Changing an antibody Fv against Ubiquitin-related modifier 1 homolog

The target was Ubiquitin-related modifier 1 homolog: MKITIELSGGLEILFNKEAKHEVELADRTVISLKDLLVYIKDNLIKERPDLFIVDGTVRPGILVLVNDCDWELLGGLDHEVQDGDVVVFISTLHGG

The starting Fv, numbered sequentially along each chain, was: VH: QVQLVQSGAEVKKPGASVKVSCKASGYNFLIYIINWMRQAPGQGLEWMGWILPSRGIATYADKFQGRVTFTLDTSISTAYMELSRLRSDDTAVYYCARNADSYYQGFYWGQGTLVTVSS VL: DVVMTQSPLSLPVTLGQPASISCRSSQSLLDSSGKNDLHWYLQKPGQSPQLLIYLASNRASGVPDRFSGSGSGTDFTLKISRVEAEDVGVYYCMQRHGLILTFGQGTKLEIK

All structures and effects on binding described here were predicted by a model, and none was measured in a laboratory.

Trial 1. With arginine in place of heavy Tyr103, the binder was predicted to underperform the starting design, which served as the first reference. In CDR-H3, the tyrosine had rested against target Asn67 and Val86, whereas arginine formed salt bridges with target Glu6 and Asp68. These apparently did not repay the lost ring packing, along with a lost hydrogen bond from the light Gly98 backbone to target Glu6.

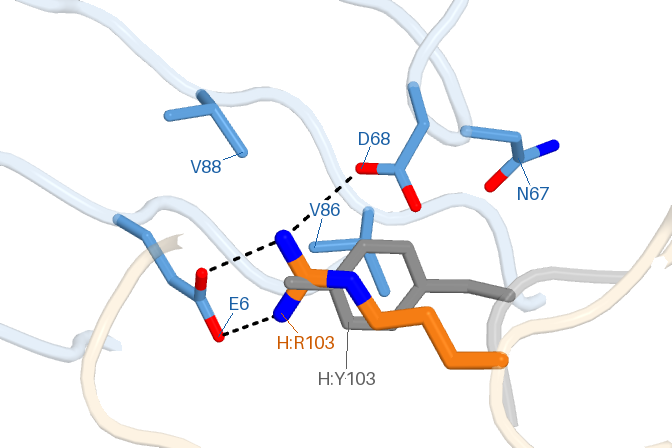
Arginine (orange) in place of heavy Tyr103 (gray), with target Glu6, Asn67, Asp68 and Val86 in blue. Throughout, dashed lines are the polar contacts of just the one model drawn; the text counts only contacts that most of the models share.

Trial 2. Arginine in place of light Ser33 made the modelled binding worse than that of the reference. The new CDR-L1 side chain kept serine's contact with target Glu22 and added a hydrogen bond to target Thr4. It also brought positive charge near target Lys20, a repulsion that may have outweighed the gain.

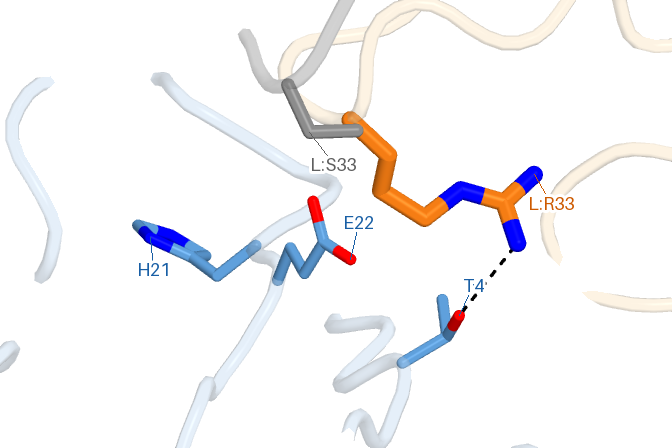
Arginine in place of light Ser33, with target Thr4 and Glu22.

Trial 3. Predicted affinity with threonine in place of heavy Asn99 turned out higher, and this design became the reference. Both side chains lay against target Asp68 from CDR-H3, so the contacts did not explain the improvement.

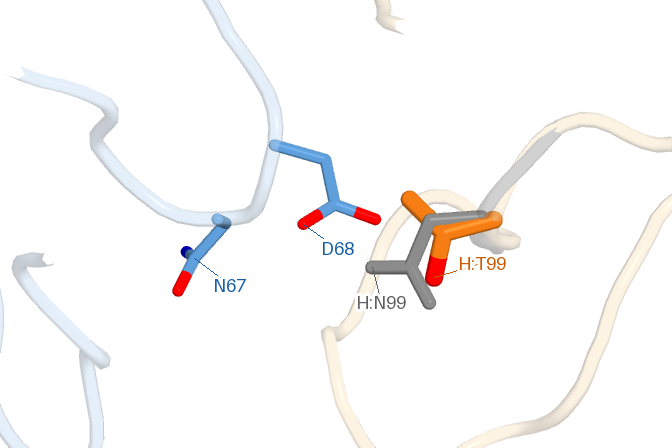
Threonine in place of heavy Asn99, with target Asn67 and Asp68.

Trial 4. With isoleucine in place of heavy Thr99 and leucine in place of light Gly98, the binder outperformed the reference in the prediction, and both changes were carried forward. Isoleucine touched target Asp68 as threonine had. In CDR-L3, leucine kept the backbone hydrogen bond to target Glu6 and added a side chain against target Glu6 and Ala19. Covering that surface plausibly helped, but this trial alone could not separate the changes.

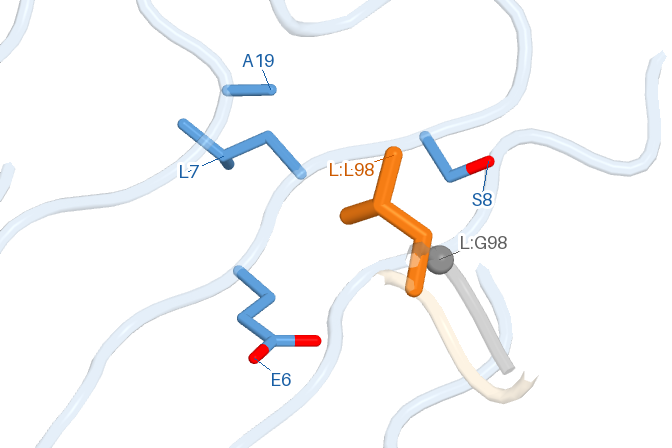
Leucine in place of light Gly98, with target Glu6 and Ala19.

Trial 5. Lysine in place of heavy Arg55 improved the computed binding and became part of the reference. Like arginine, it leaned on target Leu63 from CDR-H2 and formed salt bridges with target Asp70 and Glu72. Either positive side chain complemented this acidic patch, and the contacts did not reveal why lysine was preferred.

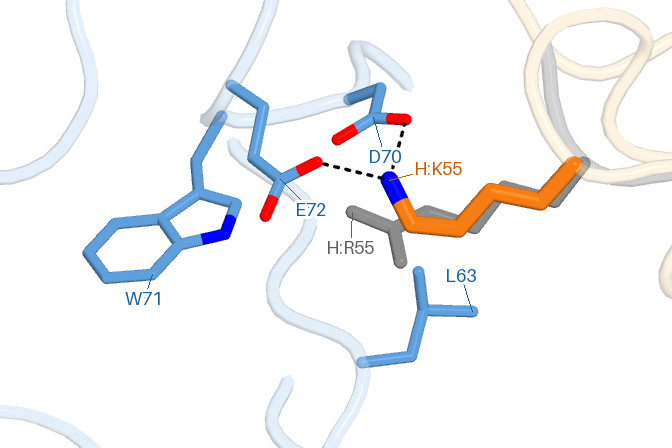
Lysine in place of heavy Arg55, with target Leu63, Asp70 and Glu72.

Trial 6. Predicted affinity with lysine in place of heavy Ile33 and proline in place of light Arg96 came out far below that of the reference. The CDR-H1 isoleucine had touched target Leu65 and shared a backbone hydrogen bond with target Asp68, whose charge was paired with the CDR-L3 arginine. The variant could not be placed reliably on the target, so its contacts were unknown, as was each change's share of the loss.

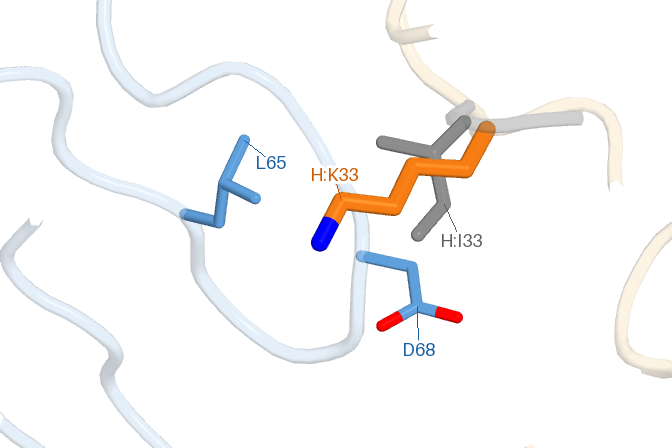
Lysine in place of heavy Ile33, laid onto the earlier design's pose, with target Leu65 and Asp68.

Trial 7. With glutamate in place of heavy Tyr32, the binder was predicted to fall far short of the reference. Glutamate kept this CDR-H1 position's contact with target Cys69 but set a negative charge beside target Asp68. The repulsion may have unsettled its surroundings, since heavy Ile33 lost contact with target Leu65, and heavy Tyr103 with target Asn67 and Val86.

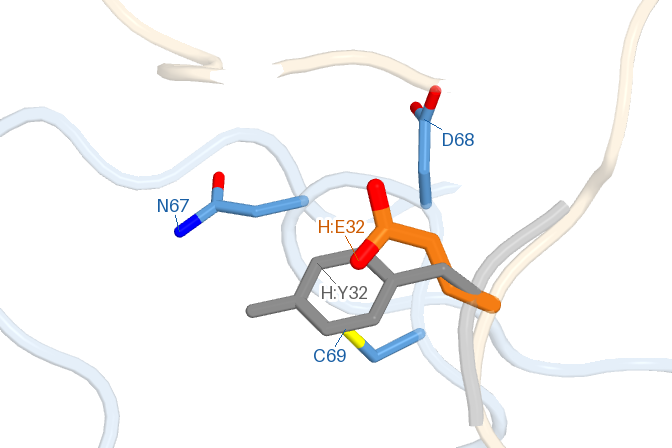
Glutamate in place of heavy Tyr32, with target Asn67, Asp68 and Cys69.

Trial 8. Histidine in place of heavy Ile33 made the expected binding far worse. No trustworthy arrangement of the complex emerged, so only the old contacts offered a clue. A polar ring was probably a poor substitute for the aliphatic side chain that had fitted against target Leu65, next to the backbone hydrogen bond with target Asp68.

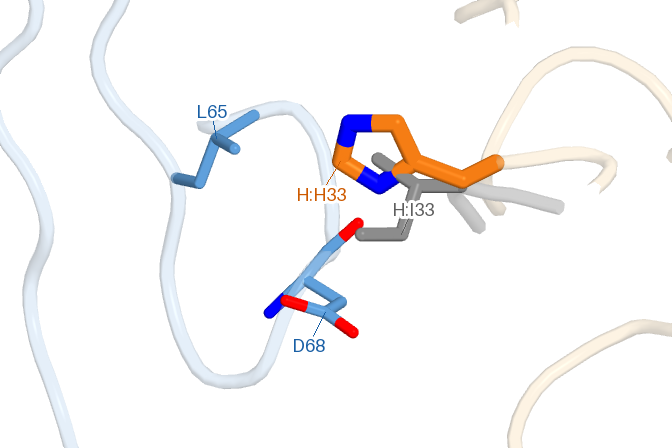
Histidine in place of heavy Ile33, with target Leu65 and Asp68.

Trial 9. Computed affinity with threonine back in place of heavy Ile99 turned out about the same, and the reference kept isoleucine. Threonine still touched target Asp68 but gave up the contact that isoleucine by then made with target Asn67. That this reversal mattered so little suggested that light Leu98 had supplied most of the gain in trial 4.

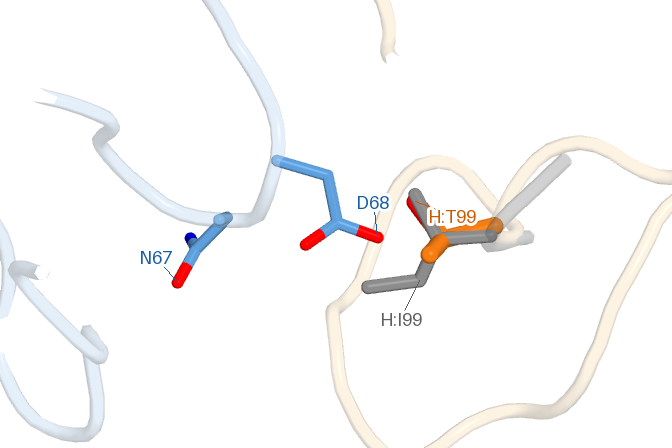
Threonine in place of heavy Ile99, with target Asn67 and Asp68.

Trial 10. With tyrosine in place of light Arg96, the modelled binder underperformed the reference. Tyrosine lay against target Asp68 and hydrogen-bonded to it, but the salt bridge was gone. A neutral donor seemed to serve this carboxylate less well than a full positive charge.

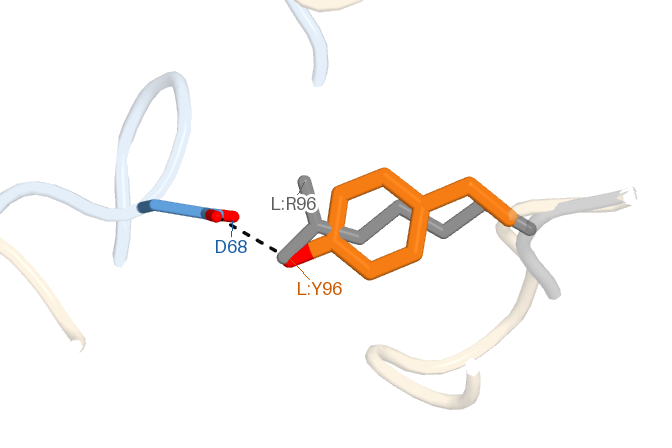
Tyrosine in place of light Arg96, with target Asp68.

Trial 11. Methionine in place of heavy Tyr104, together with histidine in place of light Arg96, made predicted binding far worse. The CDR-H3 tyrosine had only grazed target Thr4, Gly84 and Val86, and methionine found no lasting contact. Histidine, shorter than arginine and mostly uncharged, merely brushed target Asp68. Losing the salt bridge probably contributed, though the changes were not tested separately.

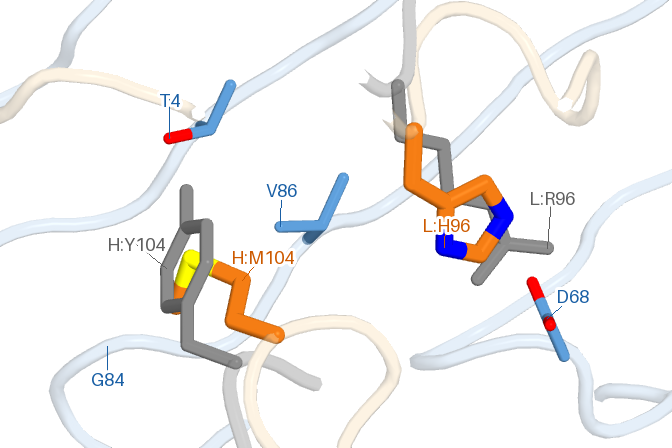
Histidine in place of light Arg96 and methionine in place of heavy Tyr104, with target Thr4, Asp68, Gly84 and Val86.

Trial 12. Expected affinity with aspartate in place of heavy Leu52 turned out far lower. From CDR-H2, leucine had nestled against target Leu63, Leu65 and Asp70. Aspartate kept only the contact with Asp70, a residue of like charge. Trading hydrophobic packing for repulsion likely explained the drop.

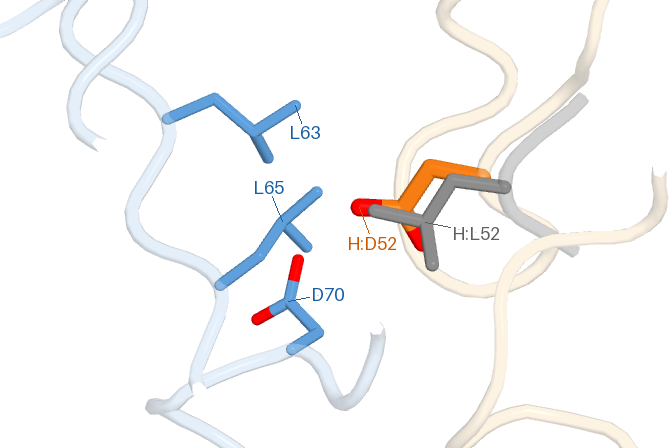
Aspartate in place of heavy Leu52, with target Leu63, Leu65 and Asp70.

Trial 13. With isoleucine in place of light Arg96, the binder was predicted to trail the reference. Isoleucine could not pair with target Asp68 and made no persistent contact with the target. Light Leu99 gained a contact with target Leu65, as it also had in trials 10 and 11, but this apparently could not make up for the salt bridge.

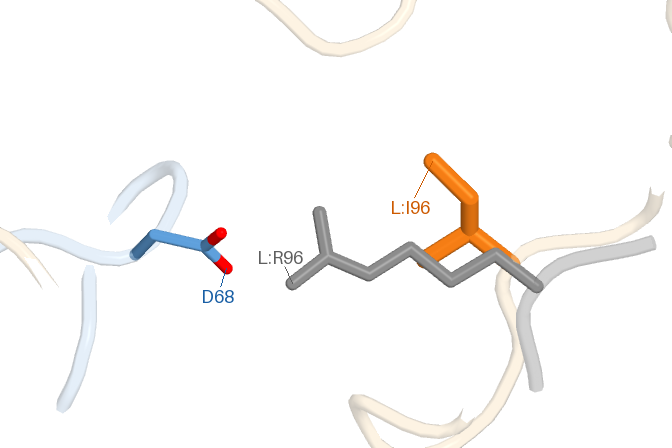
Isoleucine in place of light Arg96, with target Asp68.

Trial 14. Threonine in place of heavy Ser54 made the computed binding far worse. It preserved the CDR-H2 serine's hydrogen bond to target Asp70 and also touched target Leu73, so the contacts did not account for the loss. The extra methyl group may have strained the loop, but that remained a guess.

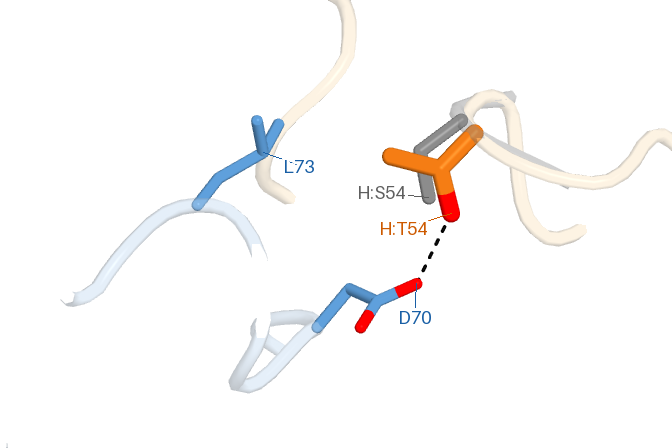
Threonine in place of heavy Ser54, with target Asp70 and Leu73.

Trial 15. Predicted affinity with tyrosine in place of heavy Leu52 came out far lower. The position of the binder was too uncertain for new contacts to be read. The space that leucine had filled beside target Leu63, Leu65 and Asp70 was perhaps too tight for an aromatic ring.

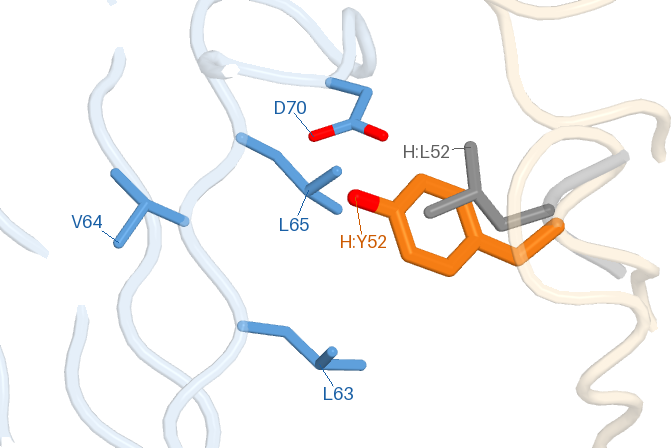
Tyrosine in place of heavy Leu52, with target Leu63, Leu65 and Asp70.

Trial 16. With asparagine in place of light Ser33, the binder roughly matched the reference in the prediction, and serine stayed. Both residues touched target Glu22. Alongside trial 2, this suggested that a small, neutral polar residue suited the position better than a long, positive one.

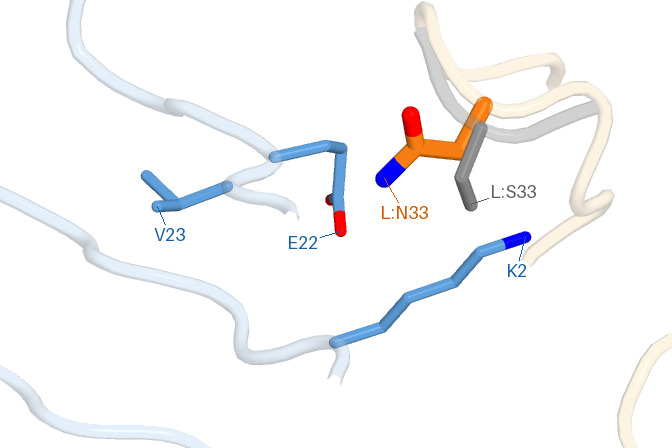
Asparagine in place of light Ser33, with target Lys2, Glu22 and Val23.

The best design was the one from trial 5, predicted to bind far better than the start through a confidently modelled interface. It carried lysine in place of heavy Arg55, isoleucine in place of heavy Asn99 and leucine in place of light Gly98.

Its sequence was: VH: QVQLVQSGAEVKKPGASVKVSCKASGYNFLIYIINWMRQAPGQGLEWMGWILPSKGIATYADKFQGRVTFTLDTSISTAYMELSRLRSDDTAVYYCARIADSYYQGFYWGQGTLVTVSS VL: DVVMTQSPLSLPVTLGQPASISCRSSQSLLDSSGKNDLHWYLQKPGQSPQLLIYLASNRASGVPDRFSGSGSGTDFTLKISRVEAEDVGVYYCMQRHLLILTFGQGTKLEIK

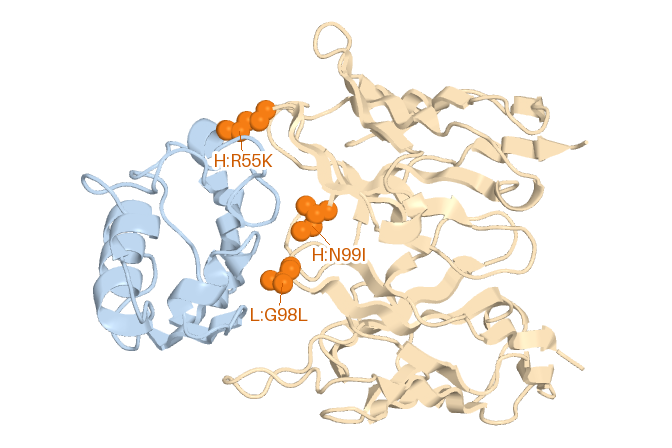
The whole final complex, with the target pale blue, the binder pale orange and the side chains that differ from the start as orange spheres.

Against this target, the predictions favored positive charge facing the acidic residues: arginine at light 96 for target Asp68, and lysine at heavy 55 for target Asp70 and Glu72. Beside these, they favored aliphatic side chains, with heavy Ile33 on target Leu65 and heavy Leu52 on target Leu63 and Leu65. Backbone hydrogen bonds joined heavy Ile31 to target Asp70 and heavy Ile33 to target Asp68, while serine was the preferred hydroxyl donor at heavy 54.

Around that core, the predictions favored tyrosines at heavy 32 and 103 and, probably, leucine at light 98. Heavy 99 accepted threonine or isoleucine, and light 33 serine or asparagine. They argued against placing acids beside target Asp68 or Asp70, arginine near target Lys20, rings at heavy 33 or 52, or threonine at heavy 54, and against giving up the salt bridge from light Arg96.